# Mutating a minibinder against the sulfurtransferase GlpE

A loop cysteine, followed directly by a tyrosine and a histidine, marked the site addressed here on thiosulfate sulfurtransferase GlpE from a Cellvibrionales bacterium.

Target sequence: MTKLMRIDCETASEIYLQGGSQLIDIRDQESYLAGHIADAIHIDNSSLSQFIASAETSQPLLIYCYHGNSSQQAGEHFINQGFEQVYSVDGGFEQWQHSPPITKKPEA

Starting minibinder, 79 residues: MRVFDINNMEFVASEELAEEIKENGFEDYPYFSAEGAVNKLKDKFDDVEAVELPEEGSIESYRVTIDGEPAILSYDKRQ

This is the structural model for those sequences.
């Protein structure tokens, strides 16, 4: 059966840069707006059901939070919803922001 | 009133209320904010009133009344 995979930031960057994955940020909106991994989609409790309903469950899903704890519980939920490849990023944004997969893009 | 951990959320509530909250799916749902938990309470219970308490560090909290029963819920945003 599908199991949640915990990965470090370097592995997360490699998976994301391969393409075909979805990247979600589950931190609070203020933190997301202050800075996030490029192209990460902000998901909160109000948008969670819509995201699950519209997502391609066969795509790899990368989840990060602030320190890597909440993303594990969120990841288990996504597995229970039928997602086939779910990754939680250890260290969260606190670590990943220092070695992001691409140069952060400025918002227009 | 006792402290309960329900998933990634802390509740201060009676033992009876905490069990009722767990029975309504709160153990199987990921919370990303205290407001998210309040909204789920409003979805599952008929009469929920909530007042946001001042933040303390990274901890956000609400004082709630759930069908007339008091509770406090707290969430650490830095998880």
């Amino acid at each position: 059966m599908t199991k949640l995979m915990r990965i470090d930031c370097e592995t997360a960057s490699e998976i994301y840069l391969q393409g075909g994955s979805q990247l979600i940020d589950i931190r609070d909106q203020e933190s997301y707006l202050a800075g996030h991994i490029a192209d990460a989609i902000h998901i909160d409790n109000s948008s969670l059901s819509q995201f699950i309903a519209s997502a391609e469950t066969s795509q790899p899903l990368l989840i990060y939070c602030y320190h890597g704890n909440s993303s594990q519980q969120a990841g288990e939920h996504f597995i229970n919803q039928g997602f086939e490849q779910v990754y939680s990023v250890d260290g969260g944004f606190e670590q990943w922001q220092h070695s992001p997969p691409i140069t952060k893009k400025p918002e227009a | 009133m006792r402290v309960f951990d329900i998933n990634n959320m802390e509740f201060v509530a009676s033992e009876e209320l905490a069990e009722e909250i767990k029975e309504n799916g709160f153990e199987d749902y990921p919370y990303f904010s205290a407001e998210g938990a309040v909204n789920k309470l409003k979805d599952k219970f008929d009469d929920v009133e909530a007042v946001e308490l001042p933040e303390e560090g990274s901890i956000e909290s609400y004082r709630v009344t759930i069908d007339g029963e008091p509770a406090i819920l707290s969430y650490d945003k830095r998880q």

All structures and binding outcomes below were predicted by computer, and none was measured.

In the starting model, binder residues Y29, P30 and F32 gathered around target N45. Binder N7 and N8 lay against target Q73, and binder R78 reached target Y66 and H67. Each mutation was made in the binder, on the running best, and judged against that design.

## 1. N8L

What N8L did to predicted binding was strengthen it. The asparagine in this binder loop had rested against target Q73 alone, whereas leucine also reached target S70. A larger nonpolar side chain probably covered this helical surface better, outweighing a lost hydrogen bond between binder Y75 and target S70. The mutant became the running best.

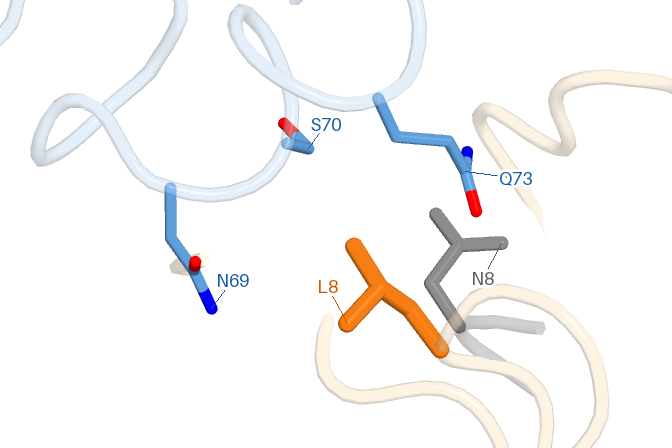
N8L, with the old side chain in gray, the new one in orange, and target N69, S70 and Q73 in blue. The close-ups each come from a single predicted structure, whose polar contacts are dashed; some don't hold up in repeat predictions, and the text doesn't count them.

## 2. Q79L

With Q79L, predicted binding went down. The backbone of the binder's last residue had hydrogen-bonded to the backbone of target N69 and S70, and with leucine it paired with target H67 instead. A hydrophobic side chain may have changed how the tail settled in these polar surroundings. Glutamine stayed.

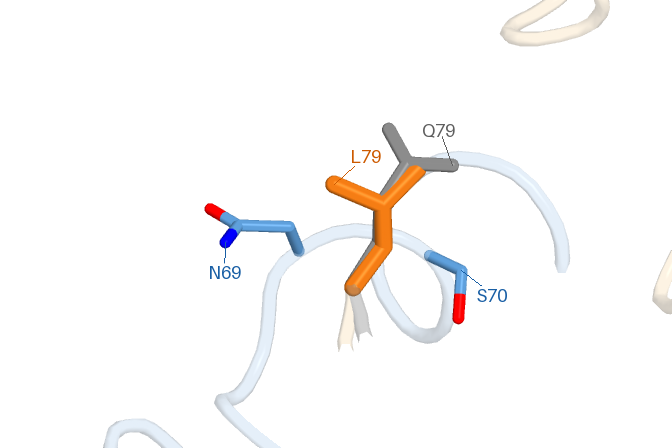
Q79L beside target N69 and S70.

## 3. Q79N

Q79N was expected to leave the complex about as stable as before. Asparagine preserved the backbone hydrogen bonds to target N69 and S70, and binder L8 gained contact with target N69. The shorter amide seemed an adequate substitute, but it was not carried forward.

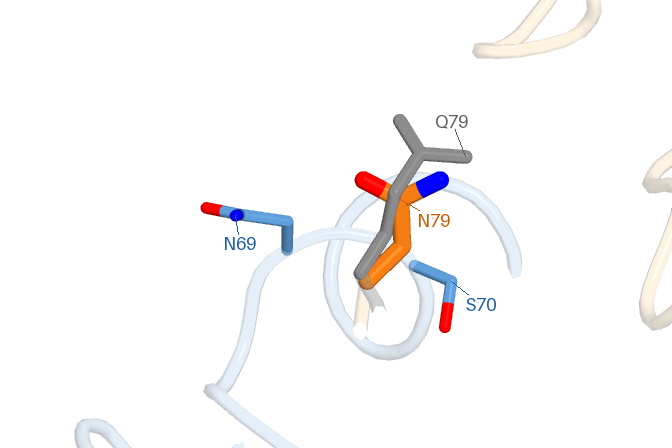
Q79N beside target N69 and S70.

## 4. R78S

What R78S did to modelled binding was weaken it greatly. Arginine, in the binder's tail, had lain against target Y66 and H67, with a backbone hydrogen bond to H67. Serine could not be placed reliably and was probably too small to cover those rings. The mutation was dropped.

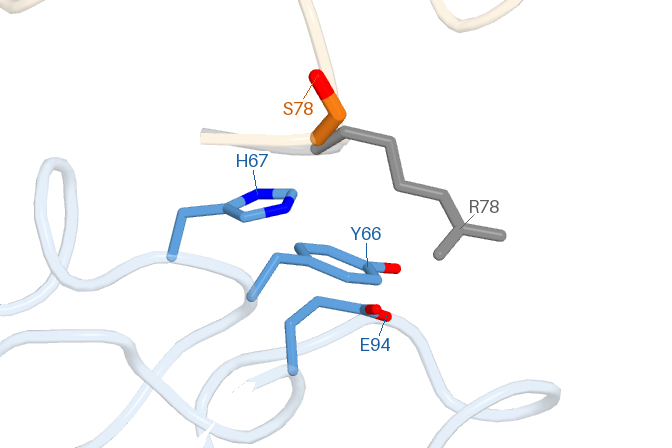
R78S with target Y66, H67 and E94.

## 5. P30D

With P30D, predicted binding fell sharply. This loop proline had nestled against target L48 and H77 while its backbone hydrogen-bonded to target N45. Aspartate had no dependable position in the model. It plausibly loosened the loop and put a charge beside a nonpolar side chain, and proline was retained.

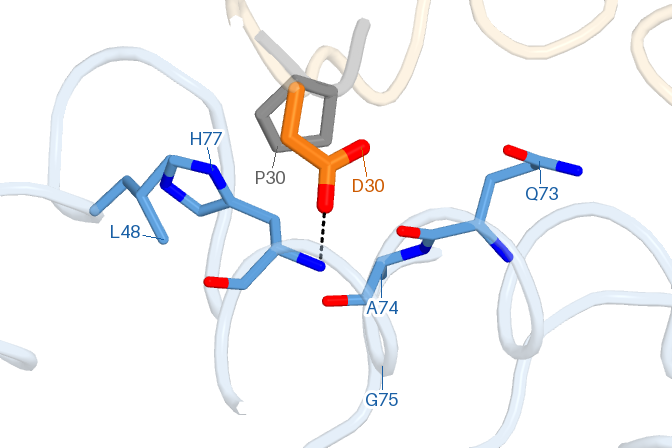
P30D with target L48, Q73, A74 and H77.

## 6. G36R

G36R was expected to weaken the complex severely. Glycine, in the binder's second helix, had only grazed target N45, and the placement of arginine was uncertain. So faint a contact did not explain the loss, although there may have been no room for a bulky side chain. Glycine stayed.

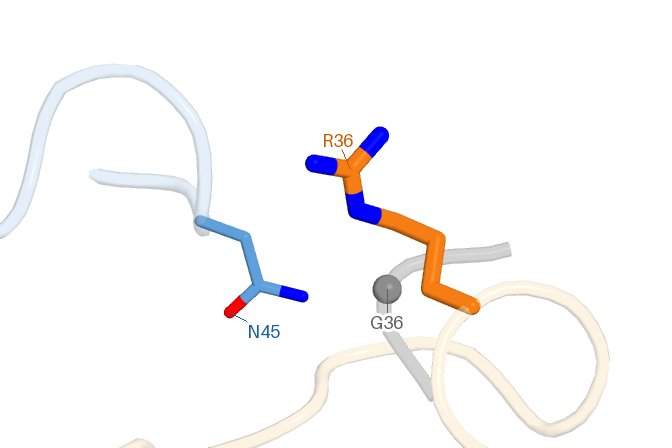
G36R near target N45.

## 7. L8A

The predicted effect of L8A was weaker binding. Leucine had spanned target S70 and Q73, while alanine could not be positioned with confidence. A methyl group presumably lacked the reach to cover that surface, and the running best kept leucine.

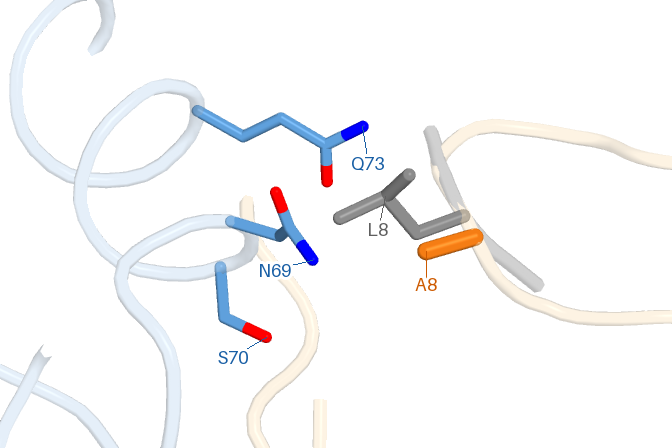
L8A with target N69, S70 and Q73.

## 8. Y29R

With Y29R, computed binding dropped steeply. This loop tyrosine had leaned on target N45 and L48 and hydrogen-bonded to the side chain and backbone of N45. The model gave no trustworthy arrangement for arginine, whose charge may have been unwelcome near target L48. The mutant was set aside.

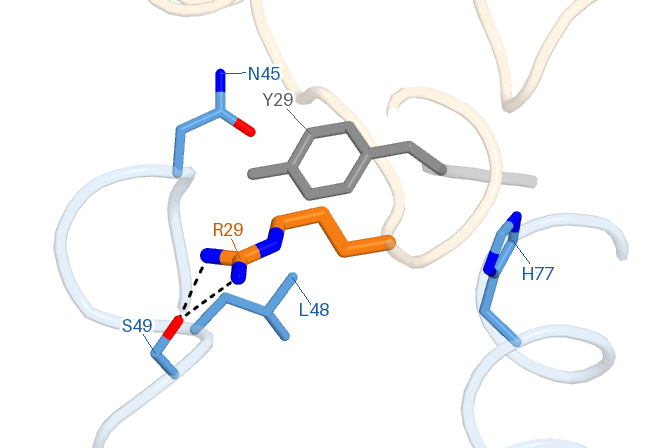
Y29R with target N45, L48, S49 and H77.

## 9. L8K

L8K was expected to weaken the complex. Lysine still lay against target Q73 but gave up target S70. Hydrogen bonds returned from binder N7 to target Q73 and from binder Y75 to target S70, yet they apparently did not make up for leucine's nonpolar coverage. Lysine was not kept.

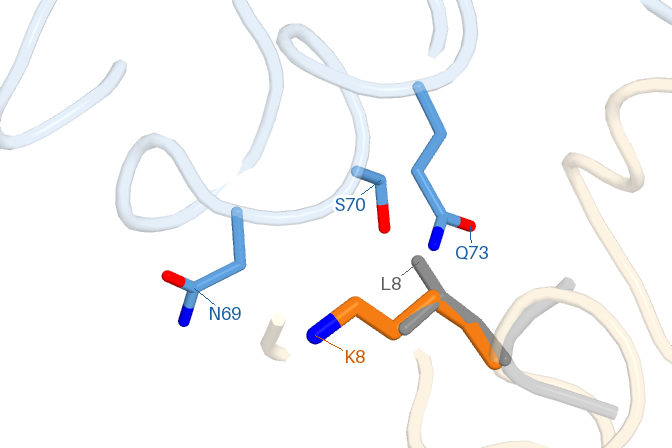
L8K with target N69, S70 and Q73.

## 10. Y29D

What Y29D did to predicted binding was weaken it. Aspartate lost tyrosine's contacts with target N45 and L48 and only brushed target H77, although binder F32 gained contact with target L48. As with arginine, the cost of bringing a charge to the interface was a possible cause. The running best was unchanged.

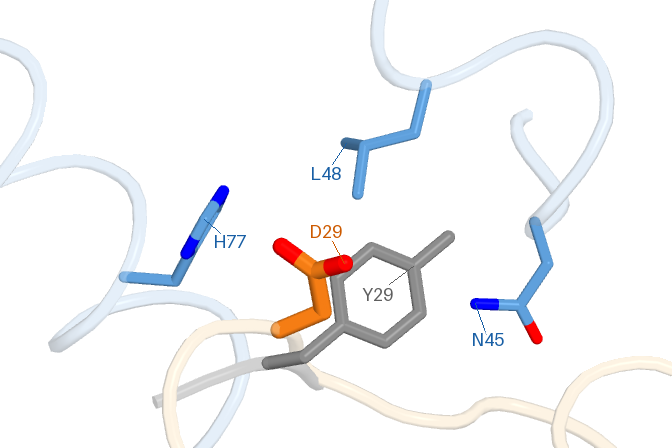
Y29D with target N45, L48 and H77.

## 11. Y29I

With Y29I, predicted binding went up. Isoleucine also gave up tyrosine's hydrogen bonds and merely skimmed target N45 and H77, so the contacts did not explain the gain. Taken together, the variants suggested that an uncharged, largely hydrophobic residue mattered more here than those bonds did. This mutant, carrying N8L and Y29I, became the running best.

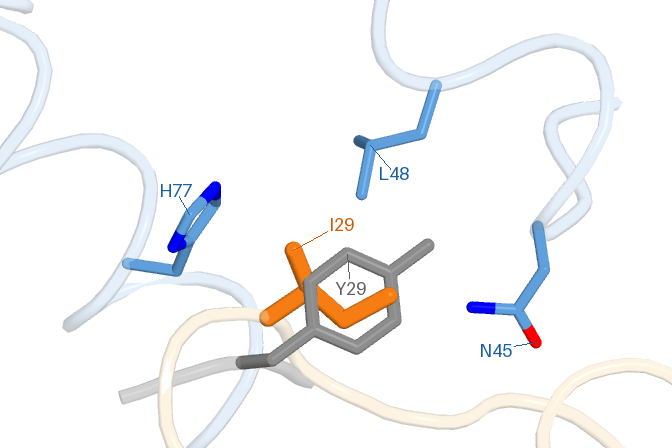
Y29I with target N45, L48 and H77.

## 12. R78N

R78N was expected to leave the complex much weaker. In the running best, arginine pressed against target Y66 and hydrogen-bonded to it, while its backbone bonded to target H67. Asparagine, like serine, had no reliable placement, suggesting that a small polar group offered the rings too little surface. It was discarded.

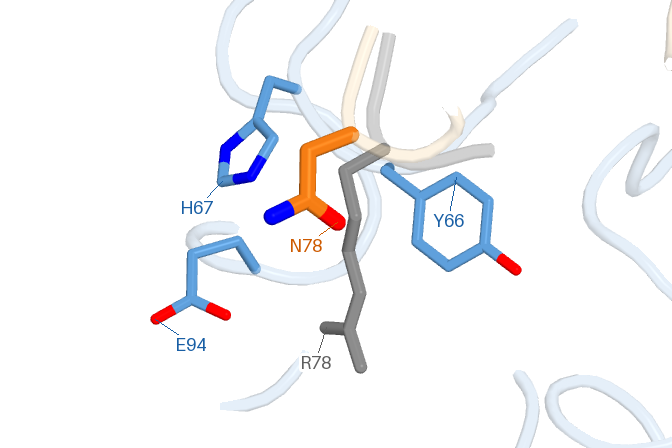
R78N with target Y66, H67 and E94.

## 13. L8V

The modelled effect of L8V was weaker binding. Valine still met target S70 and Q73, but the backbone of binder Q79 switched its hydrogen bonding from target N69 and S70 to target H67. The shorter, beta-branched side chain may have fitted less snugly, even against the same partners. Leucine stayed.

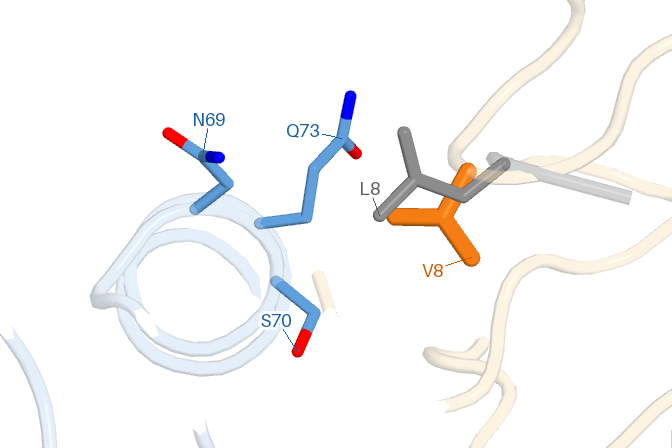
L8V with target N69, S70 and Q73.

## 14. R78H

With R78H, computed binding rose. Histidine lost the hydrogen bond to target Y66 but lay against both Y66 and H67, keeping the backbone bond to H67. Binder Q79 traded its backbone pairing with target N69 and S70 for a bond from its backbone to the S70 side chain.

Histidine and arginine both offer a broad, flat group, which may be why they suited the target's rings better than serine or asparagine did. R78H joined the running best.

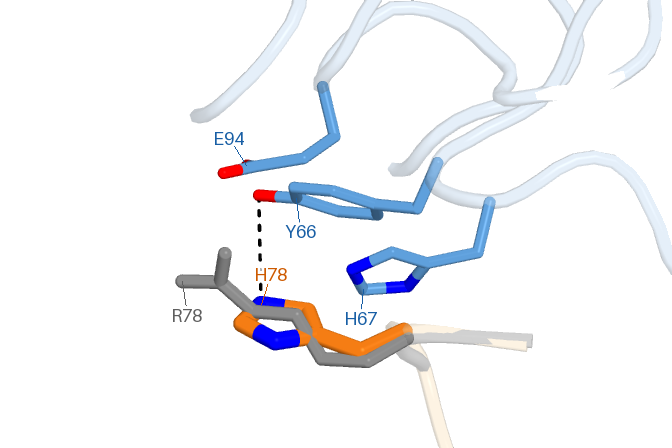
R78H with target Y66, H67 and E94.

## 15. M9V

M9V was expected to strengthen the complex. Neither residue, in the binder's second strand, made lasting contact with the target, so the interface offered no direct explanation. Valine favors strands and might have steadied the neighboring binder L8. The mutation was carried forward.

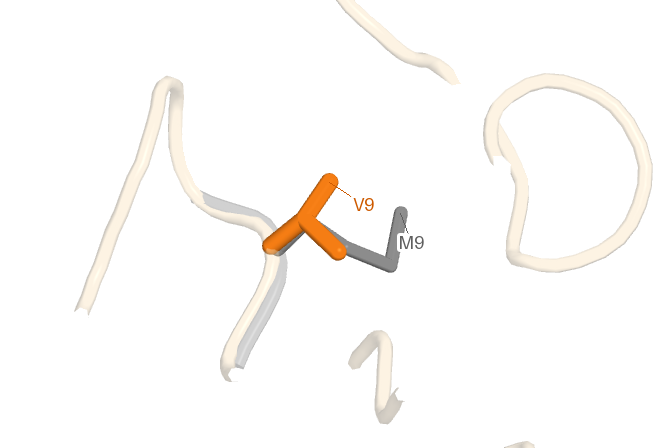
M9V, with no target residue close enough to be drawn.

## 16. Y31Q

What Y31Q did to predicted binding was weaken it greatly. Tyrosine had only lightly touched target N45 and Q73. Glutamine just grazed N45, and binder N7 gained a hydrogen bond to target Q73. These small changes did not account for the loss, though the ring may have braced the loop between binder P30 and F32. Tyrosine was retained.

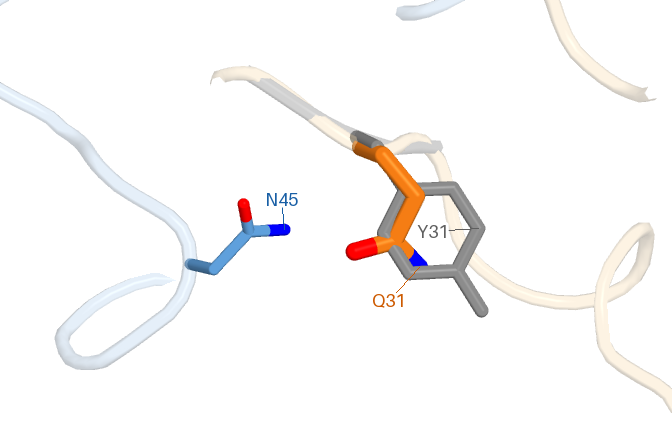
Y31Q near target N45.

## 17. L8A

With L8A, now made on the updated running best, predicted binding went down again. Alanine lost target S70 and scarcely reached target Q73, supporting the idea that this position needed leucine's bulk. The mutation was dropped.

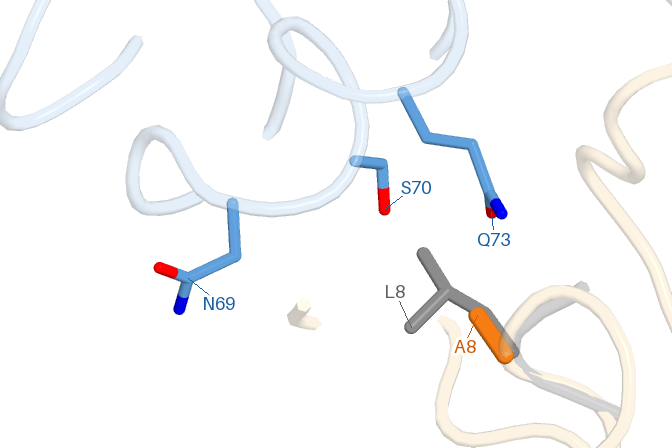
L8A beside target N69, S70 and Q73.

## The overall best design

The best design was mutant 15, which combined N8L, M9V, Y29I and R78H and was predicted to bind far better than the start. Its interface was modelled with confidence.

Final sequence: MRVFDINLVEFVASEELAEEIKENGFEDIPYFSAEGAVNKLKDKFDDVEAVELPEEGSIESYRVTIDGEPAILSYDKHQ

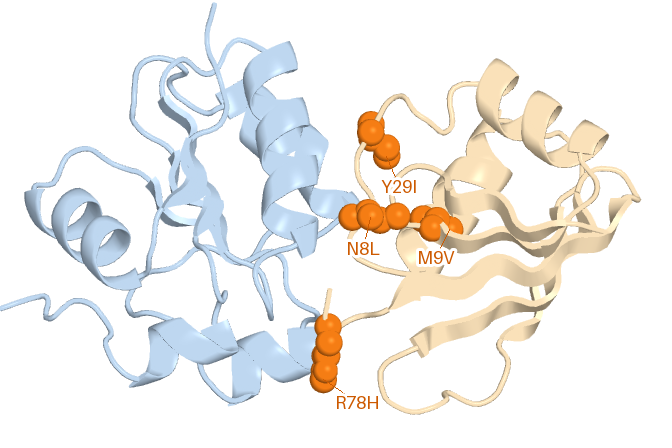
The whole final complex, with the target in pale blue, the binder in pale orange and the side chains that differ from the start as orange spheres.

## What this target wanted from a binder

The predictions favored a nonpolar anchor at binder P30 and F32, whose backbones hydrogen-bonded to target N45. Proline sat against target L48, A74 and H77, while phenylalanine, which was never mutated, touched target I26, I43, D44, N45, L48 and A74.

They also favored leucine at binder position 8, across target S70 and Q73, and a broad, flat side chain at position 78, preferably histidine, against target Y66 and H67. On either side of that histidine, binder K77 met target D28 and binder position 79 bonded through its backbone, with either amide preferred to leucine. Among binder positions with little or no target contact, the preferences were valine at 9, isoleucine at 29, tyrosine at 31 and glycine at 36.

The predictions argued against the charged residues tried at binder positions 8, 29, 30 and 36, against shortening L8, and against small polar residues at 78. They also cautioned against treating binder Y31 or G36 as expendable just because they hardly touched the target.